A glutamate on a strand of glucose-6-phosphate isomerase, with a run of lysines right beside it, marks the site this antibody Fv is modelled against. Every structure and outcome here comes from computation, with nothing measured.

Target sequence: MKKEYEKKTVRKLNDMKDRFKNTKGVRGNPLLYTVYINDFRTYETGLTVIEPGTINKEFYMTKGHRHKKPSREIYIPLSGKGKLLLQGAKAKLISMKKGEVYIIPKNQGHRLINTGNKRFEILTIYSKDTGHDYNFKFKKRVFK

Starting Fv: VH: QVQLQQSDAELVKPGASVKISCKASGYTFTLLRMHWAKQKPEQGLEWIGYIYPGDGYTKYNEKFKGKATLTADKSSSTAYMQLNSLTSEDSAVYFCKRGRIGHWGQGTTLTVSS VL: DIQMTQSPASLSVSVGETVTITCRASENIDEELAWYQQKQGKSPQLLVYAASSLEDGVPSRFSGSGSGTQYSLKINSLQSEDFGSYYCQHYKTSVLTFGGGTRLEIK

Folding the sequences together gives this model.
Amino acid sequence: MKKEYEKKTVRKLNDMKDRFKNTKGVRGNPLLYTVYINDFRTYETGLTVIEPGTINKEFYMTKGHRHKKPSREIYIPLSGKGKLLLQGAKAKLISMKKGEVYIIPKNQGHRLINTGNKRFEILTIYSKDTGHDYNFKFKKRVFK
Amino acid sequence: QVQLQQSDAELVKPGASVKISCKASGYTFTLLRMHWAKQKPEQGLEWIGYIYPGDGYTKYNEKFKGKATLTADKSSSTAYMQLNSLTSEDSAVYFCKRGRIGHWGQGTTLTVSS
Amino acid sequence: DIQMTQSPASLSVSVGETVTITCRASENIDEELAWYQQKQGKSPQLLVYAASSLEDGVPSRFSGSGSGTQYSLKINSLQSEDFGSYYCQHYKTSVLTFGGGTRLEIK
Repeated sequence: MKKEYEKKTVRKLNDMKDRFKNTKGVRGNPLLYTVYINDFRTYETGLTVIEPGTINKEFYMTKGHRHKKPSREIYIPLSGKGKLLLQGAKAKLISMKKGEVYIIPKNQGHRLINTGNKRFEILTIYSKDTGHDYNFKFKKRVFK
Repeated sequence: QVQLQQSDAELVKPGASVKISCKASGYTFTLLRMHWAKQKPEQGLEWIGYIYPGDGYTKYNEKFKGKATLTADKSSSTAYMQLNSLTSEDSAVYFCKRGRIGHWGQGTTLTVSS
Repeated sequence: DIQMTQSPASLSVSVGETVTITCRASENIDEELAWYQQKQGKSPQLLVYAASSLEDGVPSRFSGSGSGTQYSLKINSLQSEDFGSYYCQHYKTSVLTFGGGTRLEIK
């Protein structure tokens, strides 16, 4: 997947400073995560690779979003340690287990967080035509 | 190592057809789309369309519908573009391109001359 | 389809100068933008992907920036080997479109 991908998304701190509670005193523009994307026409797969680390004690995480059109996604953690943040009316934080299958409910915000000291790798499977609402705001943060 | 080897330059007469090939190696041919682009001398790049070799699905720039036909042969890992009813406006360098980012063939020069 | 507007169309500059080339997309492309360098008679070569990520082996005098609909490629301390044509390309969808190109010439 990392060698054979249709496109690659790269997120560094400067791409999402507003998502962290506090970026004061952080030097440079560290890589937070990469997504290797393949396109099977109606569905896409994303291999999400979140680097280990923190921004002023807040763990590295995905930008987070909700779909513009209701859909389900499938998340399968492949290696490392991390959590899935789901938010509808309330926020729910799930410690993910390697190889288990997680179904992202329709109409919920979702964000992956690397809480370990190694790369957290997650296979994601989702419909292409759902869009992303990156303006969705999460109510919970995950600190070291 | 990804390689895209295109067929040799072509010199053809107006009204004829030509079939340009793009042989892929170094990756799983059926996994990624093969795109084609046109570049006239000292002009920009123009997207023609793509084929998804996994199932043969194609998508074309509207300007090239009826002009270009994209096919793929999975057994030889080779993509093809046929250009029909050639005119001098079709004289250009044609590139194949793997996926959405990077990896270009070396180009095939087509000259349509009476 | 997403349209890419690239400027300037050409530049005449000297070795050692700093150059900025811009691209505007007709809609938000979420930083899914590549920059290519093309030498005369050659195929395009990837310089930058994801708007700001430098391809391996590309000199650090190249940098990309931007978000949403506006993007830039900057070349610091121009070298003689940097002359040629430059193109932006979005890849937000599989319908690829290119900027009109920028021809960078020695003054």

Numbering runs sequentially along each chain. That glutamate is target Glu6. Initially the heavy chain covers Glu4 to Lys7 and Asp39 to Arg41, while the light chain meets Lys7, Lys8, Val10 and Arg11.

The first step is light-chain Y49F, and predicted affinity rises. This framework residue gives up its hydrogen bond to target Lys8 but still lies against Lys8 and Val10, and now Thr9. CDR-H3 gains backbone hydrogen bonds to Glu6, although the salt bridges from heavy-chain Arg100 to Glu6 and light-chain Glu31 to Arg11 disappear. A plain ring seems to suit the patch around Val10. This becomes the baseline.

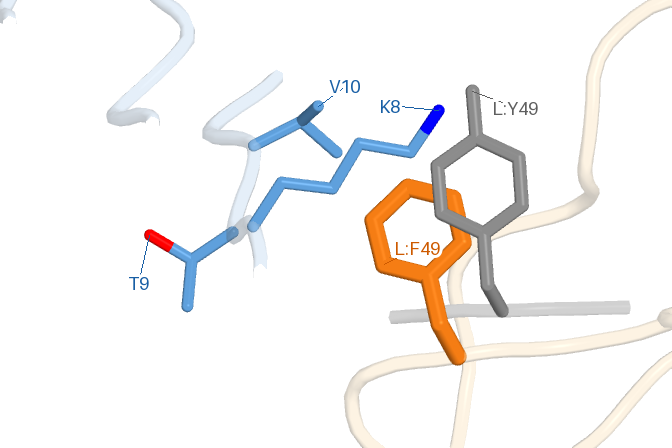
Light-chain Y49F beside target Lys8, Thr9 and Val10, with the old side chain gray, the new one orange and target residues blue. Here and below, any dashes link polar atoms that lie close in one sampled model; a bond that most other predictions lack is treated as absent in the text.

With heavy-chain D55Y + light-chain F49E, the design ranks lower. Tyr55 loses the aspartate's salt bridge to target Arg41. Glu49 pairs with Lys8 and reaches Tyr5 but leaves Thr9 and Val10, and heavy-chain Arg100 loses its backbone bonds to Glu6. Either mutation could be responsible, and neither is kept.

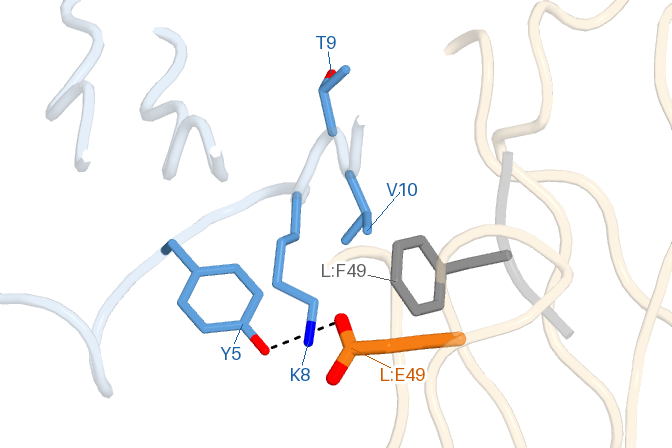
Light-chain F49E with target Tyr5, Lys8, Thr9 and Val10.

Next comes heavy-chain R98W + light-chain Y91F, and computed binding goes down. Arg98 in CDR-H3 hydrogen-bonds to the backbone of target Lys3 and Tyr5, whereas tryptophan only rests against Glu4. Phe91 keeps the contact with Lys7, so the lost hydrogen bonds are the likelier cause. The baseline stands.

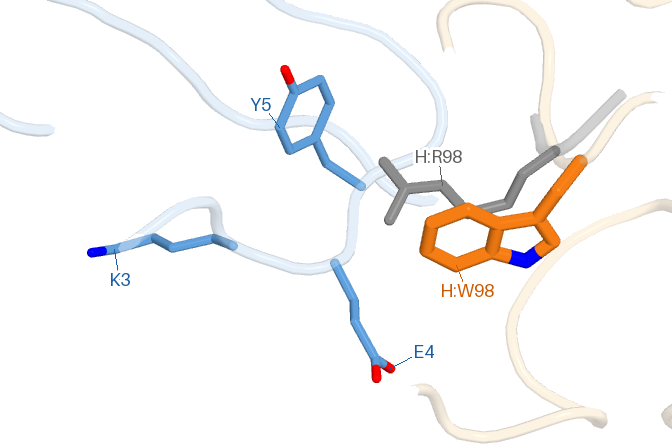
Heavy-chain R98W near target Lys3, Glu4 and Tyr5.

Heavy-chain L32T + light-chain Y91I scores level with the baseline and is not adopted. Leu32 in CDR-H1 spans target Glu4, Tyr5 and Glu6, while threonine covers only Tyr5. Ile91 just grazes Lys7. New packing by heavy-chain Thr28 on Glu4 and Tyr52 on Phe40 may compensate.

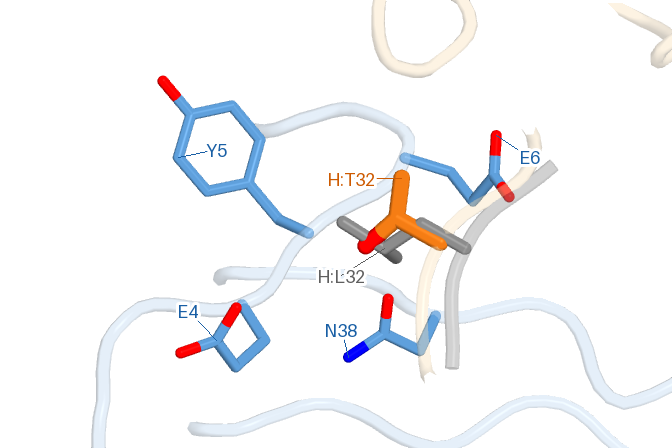
Heavy-chain L32T with target Glu4, Tyr5, Glu6 and Asn38.

After heavy-chain Y57F, predicted affinity is essentially unchanged. Either ring at this CDR-H2 position lies against target Arg41, which suggests the hydroxyl adds little. Tyrosine stays.

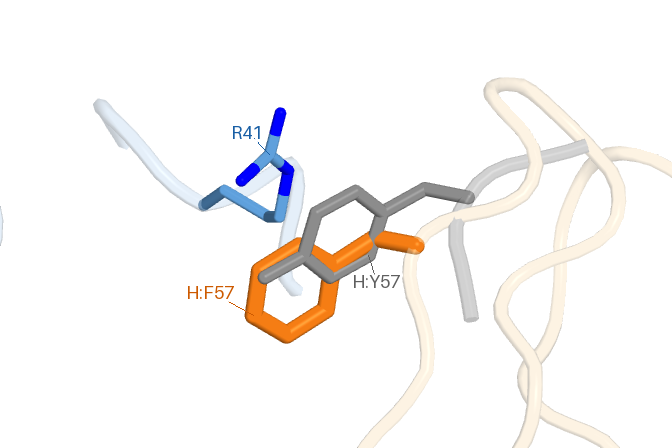
Heavy-chain Y57F against target Arg41.

Light-chain S53Q + E55R ranks about the same, so the baseline holds. In CDR-L2, Gln53 reaches further than serine, packing on target Val10 and hydrogen-bonding to Lys12. Arg55 forfeits the glutamate's salt bridge to Lys8, and heavy-chain Ile101 loses its hold on Tyr5 and Glu6. Gains and losses may cancel.

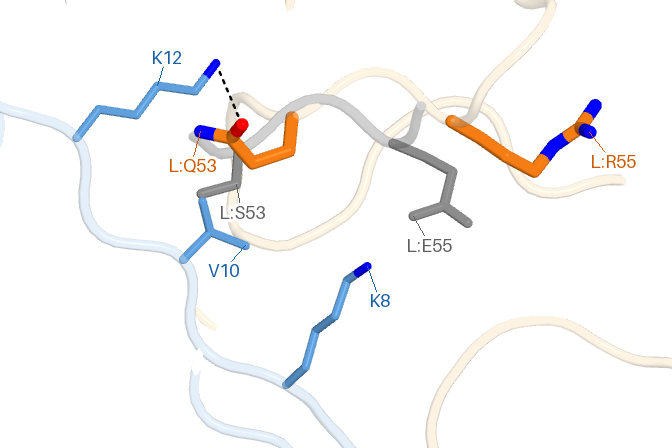
Light-chain S53Q + E55R with target Lys8, Val10 and Lys12.

For heavy-chain R33S + light-chain Y91L, predicted affinity falls sharply, and the model cannot place the Fv reliably. Arg33 in CDR-H1 packs on and forms salt bridges with target Glu6 and Asp39, and serine is probably too short to fill that space. Leu91 also removes the ring against Lys7, so the blame cannot be divided. Both are discarded.

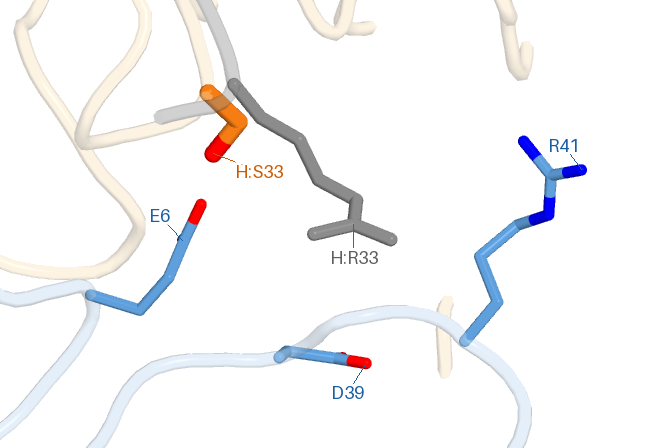
Heavy-chain R33S laid onto the baseline pose, with target Glu6, Asp39 and Arg41.

Heavy-chain R100N scores far below the baseline and is dropped. Arg100 bonds to target Glu6 through its backbone and pairs with Asp39, though its charge sits close to Lys7 and Lys128. Asparagine would relieve that repulsion and give up the salt bridge, but with no dependable pose the cause of the fall is unclear.

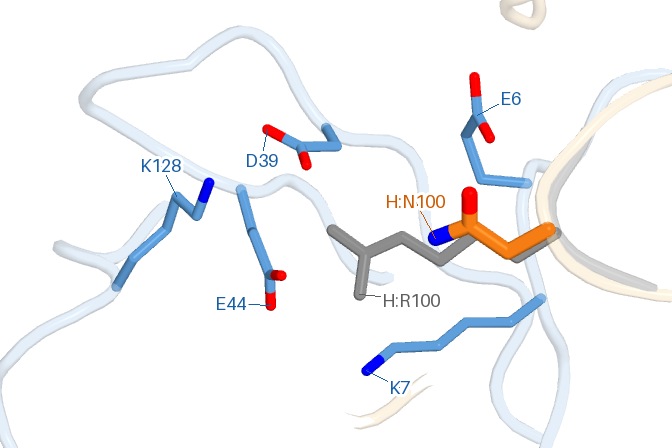
Heavy-chain R100N superimposed on the baseline pose, with target Glu6, Lys7, Asp39, Glu44 and Lys128.

Heavy-chain Y27E sends computed binding steeply down, leaving no trustworthy pose. Tyr27 only brushes target Lys3 and Glu4, so its contacts do not explain this. The ring may support the shape of CDR-H1, and it is retained.

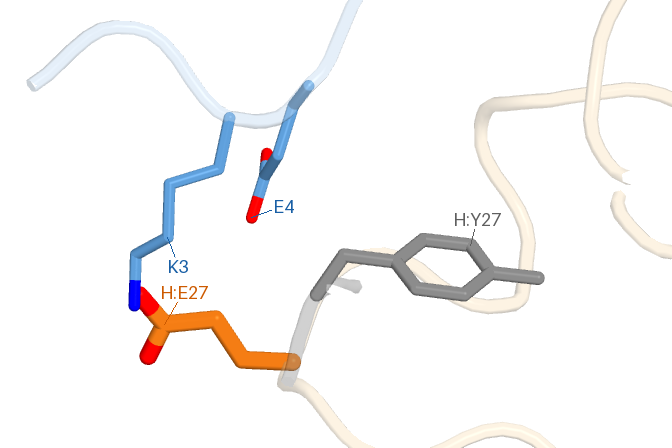
Heavy-chain Y27E placed on the baseline pose, near target Lys3 and Glu4.

Light-chain Y91Q leaves predicted affinity about where it was. Tyrosine in CDR-L3 lies against target Lys7 and glutamine hardly reaches it, so this contact appears dispensable. The baseline keeps Tyr91.

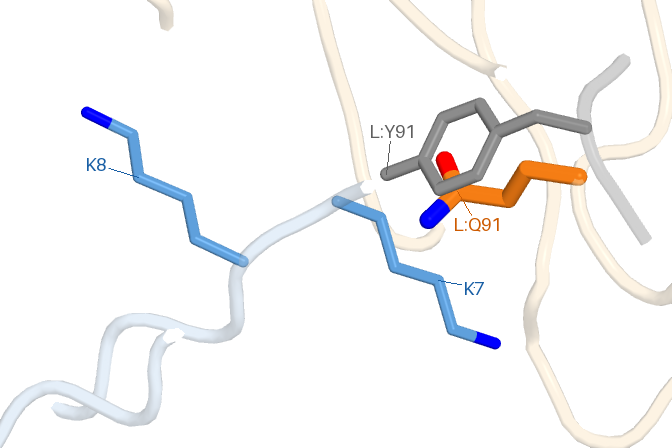
Light-chain Y91Q beside target Lys7 and Lys8.

With heavy-chain R33H, the design ranks higher. Histidine gives up the salt bridges to target Glu6 and Asp39 and the bond to the Asp39 backbone. It still packs on both residues, keeps the backbone bond to Glu6 and hydrogen-bonds to it through the ring. A snug polar fit seems to matter more here than positive charge. This is the new baseline.

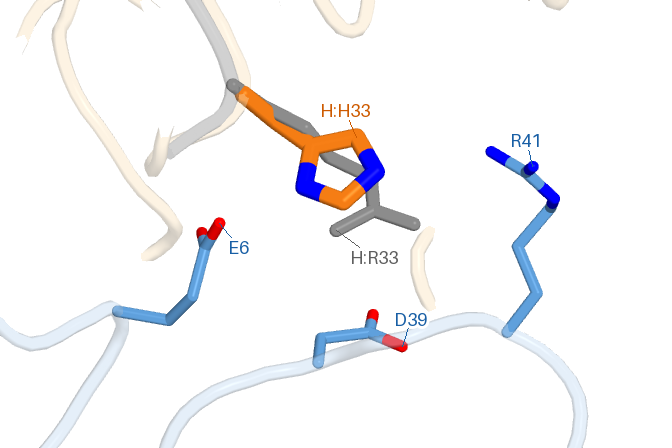
Heavy-chain R33H with target Glu6, Asp39 and Arg41.

Predicted affinity is lower for heavy-chain Y52L + I101A, which is set aside. Position 52 makes only glancing contact near target Arg41 either way. Ile101 packs on Lys7 and shares a backbone hydrogen bond with Glu6, and alanine loses both. Its branched side chain may steady CDR-H3 against the strand, though Leu52 could contribute to the loss.

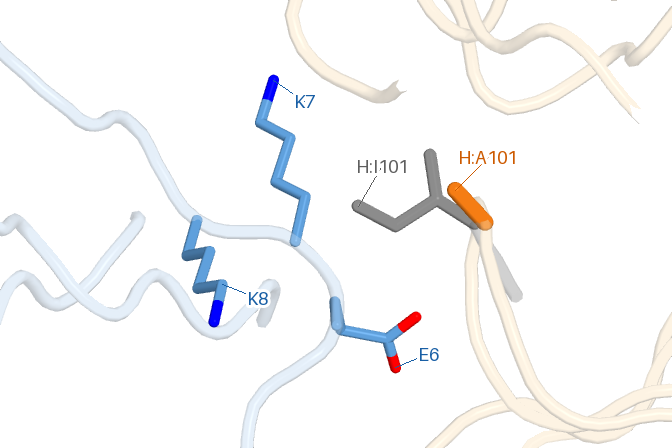
Heavy-chain I101A near target Glu6, Lys7 and Lys8.

Heavy-chain L32R ranks far lower and is rejected, with no convincing pose. Leucine fits against target Glu4, Tyr5 and Glu6. Despite the nearby acids, a long charged side chain probably cannot be accommodated there.

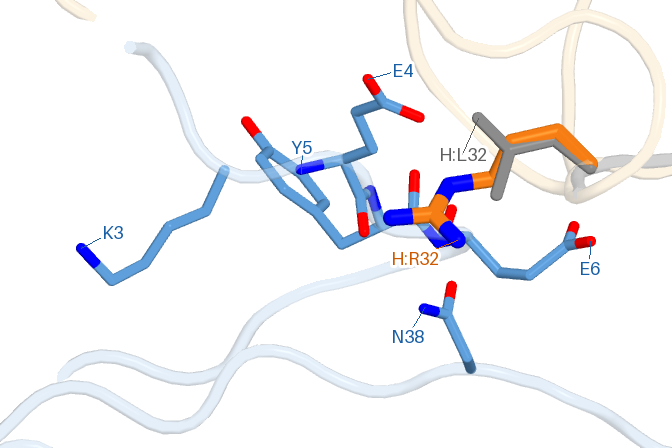
Heavy-chain L32R overlaid on the baseline pose, with target Lys3, Glu4, Tyr5, Glu6 and Asn38.

On making heavy-chain G99A + R100T, computed binding goes up. Ala99 packs on target Glu6, which glycine scarcely reached. Thr100 hydrogen-bonds to Glu6 through both backbone and side chain, sheds the repulsion from Lys7 and Lys128, and loses the Asp39 salt bridge. Asparagine also removed the charge and fared badly, so threonine's shape, the added methyl at 99, or both probably matter. The pair joins the baseline.

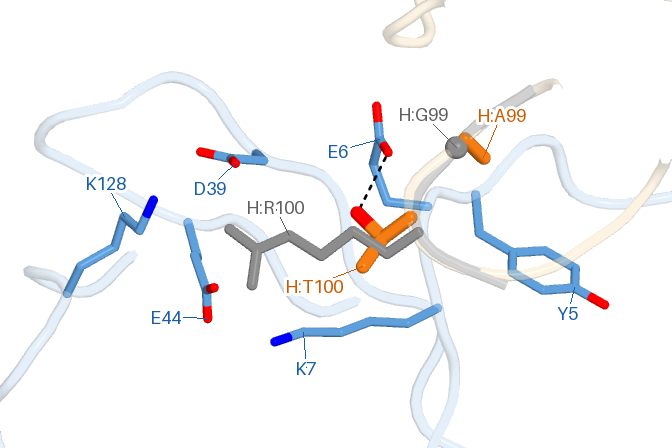
Heavy-chain G99A + R100T with target Tyr5, Glu6, Lys7, Asp39, Glu44 and Lys128.

Heavy-chain Y27K + light-chain F49W scores far below that baseline and is not carried forward. Trp49 still covers target Lys8 and Val10 and adds Thr9. Lys27 makes no lasting contact, and neighboring Thr28 loses its backbone bond to Glu4. Together with Y27E, this hints that CDR-H1 needs its ring, although the tryptophan is not cleared.

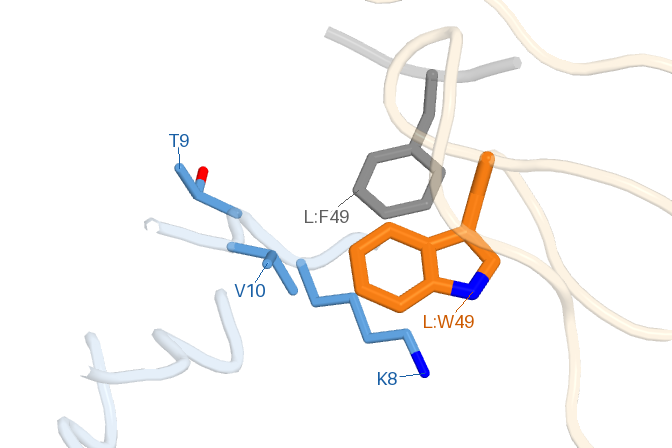
Light-chain F49W over target Lys8, Thr9 and Val10.

With heavy-chain H33G, predicted affinity falls. Glycine keeps the backbone bond to target Glu6 but loses the ring's hydrogen bond and its packing on Glu6 and Asp39. Heavy-chain Ile101 also loses its backbone bond to Glu6. The side chain appears to matter, and histidine stays.

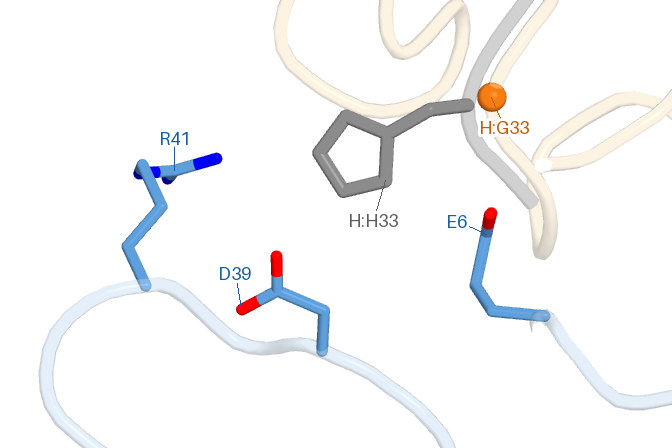
Heavy-chain H33G with target Glu6, Asp39 and Arg41.

The best design carries heavy-chain R33H + G99A + R100T and light-chain Y49F. It ranks far above the start, and its predicted interface is moderately confident.

Final Fv: VH: QVQLQQSDAELVKPGASVKISCKASGYTFTLLHMHWAKQKPEQGLEWIGYIYPGDGYTKYNEKFKGKATLTADKSSSTAYMQLNSLTSEDSAVYFCKRATIGHWGQGTTLTVSS VL: DIQMTQSPASLSVSVGETVTITCRASENIDEELAWYQQKQGKSPQLLVFAASSLEDGVPSRFSGSGSGTQYSLKINSLQSEDFGSYYCQHYKTSVLTFGGGTRLEIK

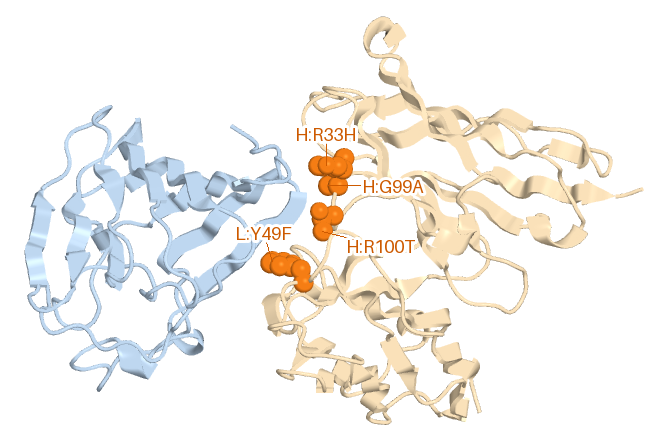
The whole final complex, with the target pale blue, the binder pale orange and side chains that differ from the start as orange spheres.

The predictions favor a binder that surrounds target Glu6 with compact side chains and hydrogen bonds: heavy-chain His33, Ala99 paired with Thr100, and Ile101, with the CDR-H3 backbone bonded to the strand. Beside them, heavy-chain Leu32 covers Tyr5 and Thr28 holds Glu4, and Tyr27 and Arg98 look worth preserving. Light-chain Phe49 supplies a nonpolar ring over Lys8 and Val10. The remaining salt bridges run from heavy-chain Asp55 to Arg41 and from light-chain Glu32 to Lys7. Heavy-chain 57 accepts tyrosine or phenylalanine, and light-chain 91 can do without its ring.

In the heavy chain, the models argue against a charge at 27, arginine at 32, a very small residue at 33, and asparagine at 100. Around Glu6, they favor close fit over simply adding opposite charge.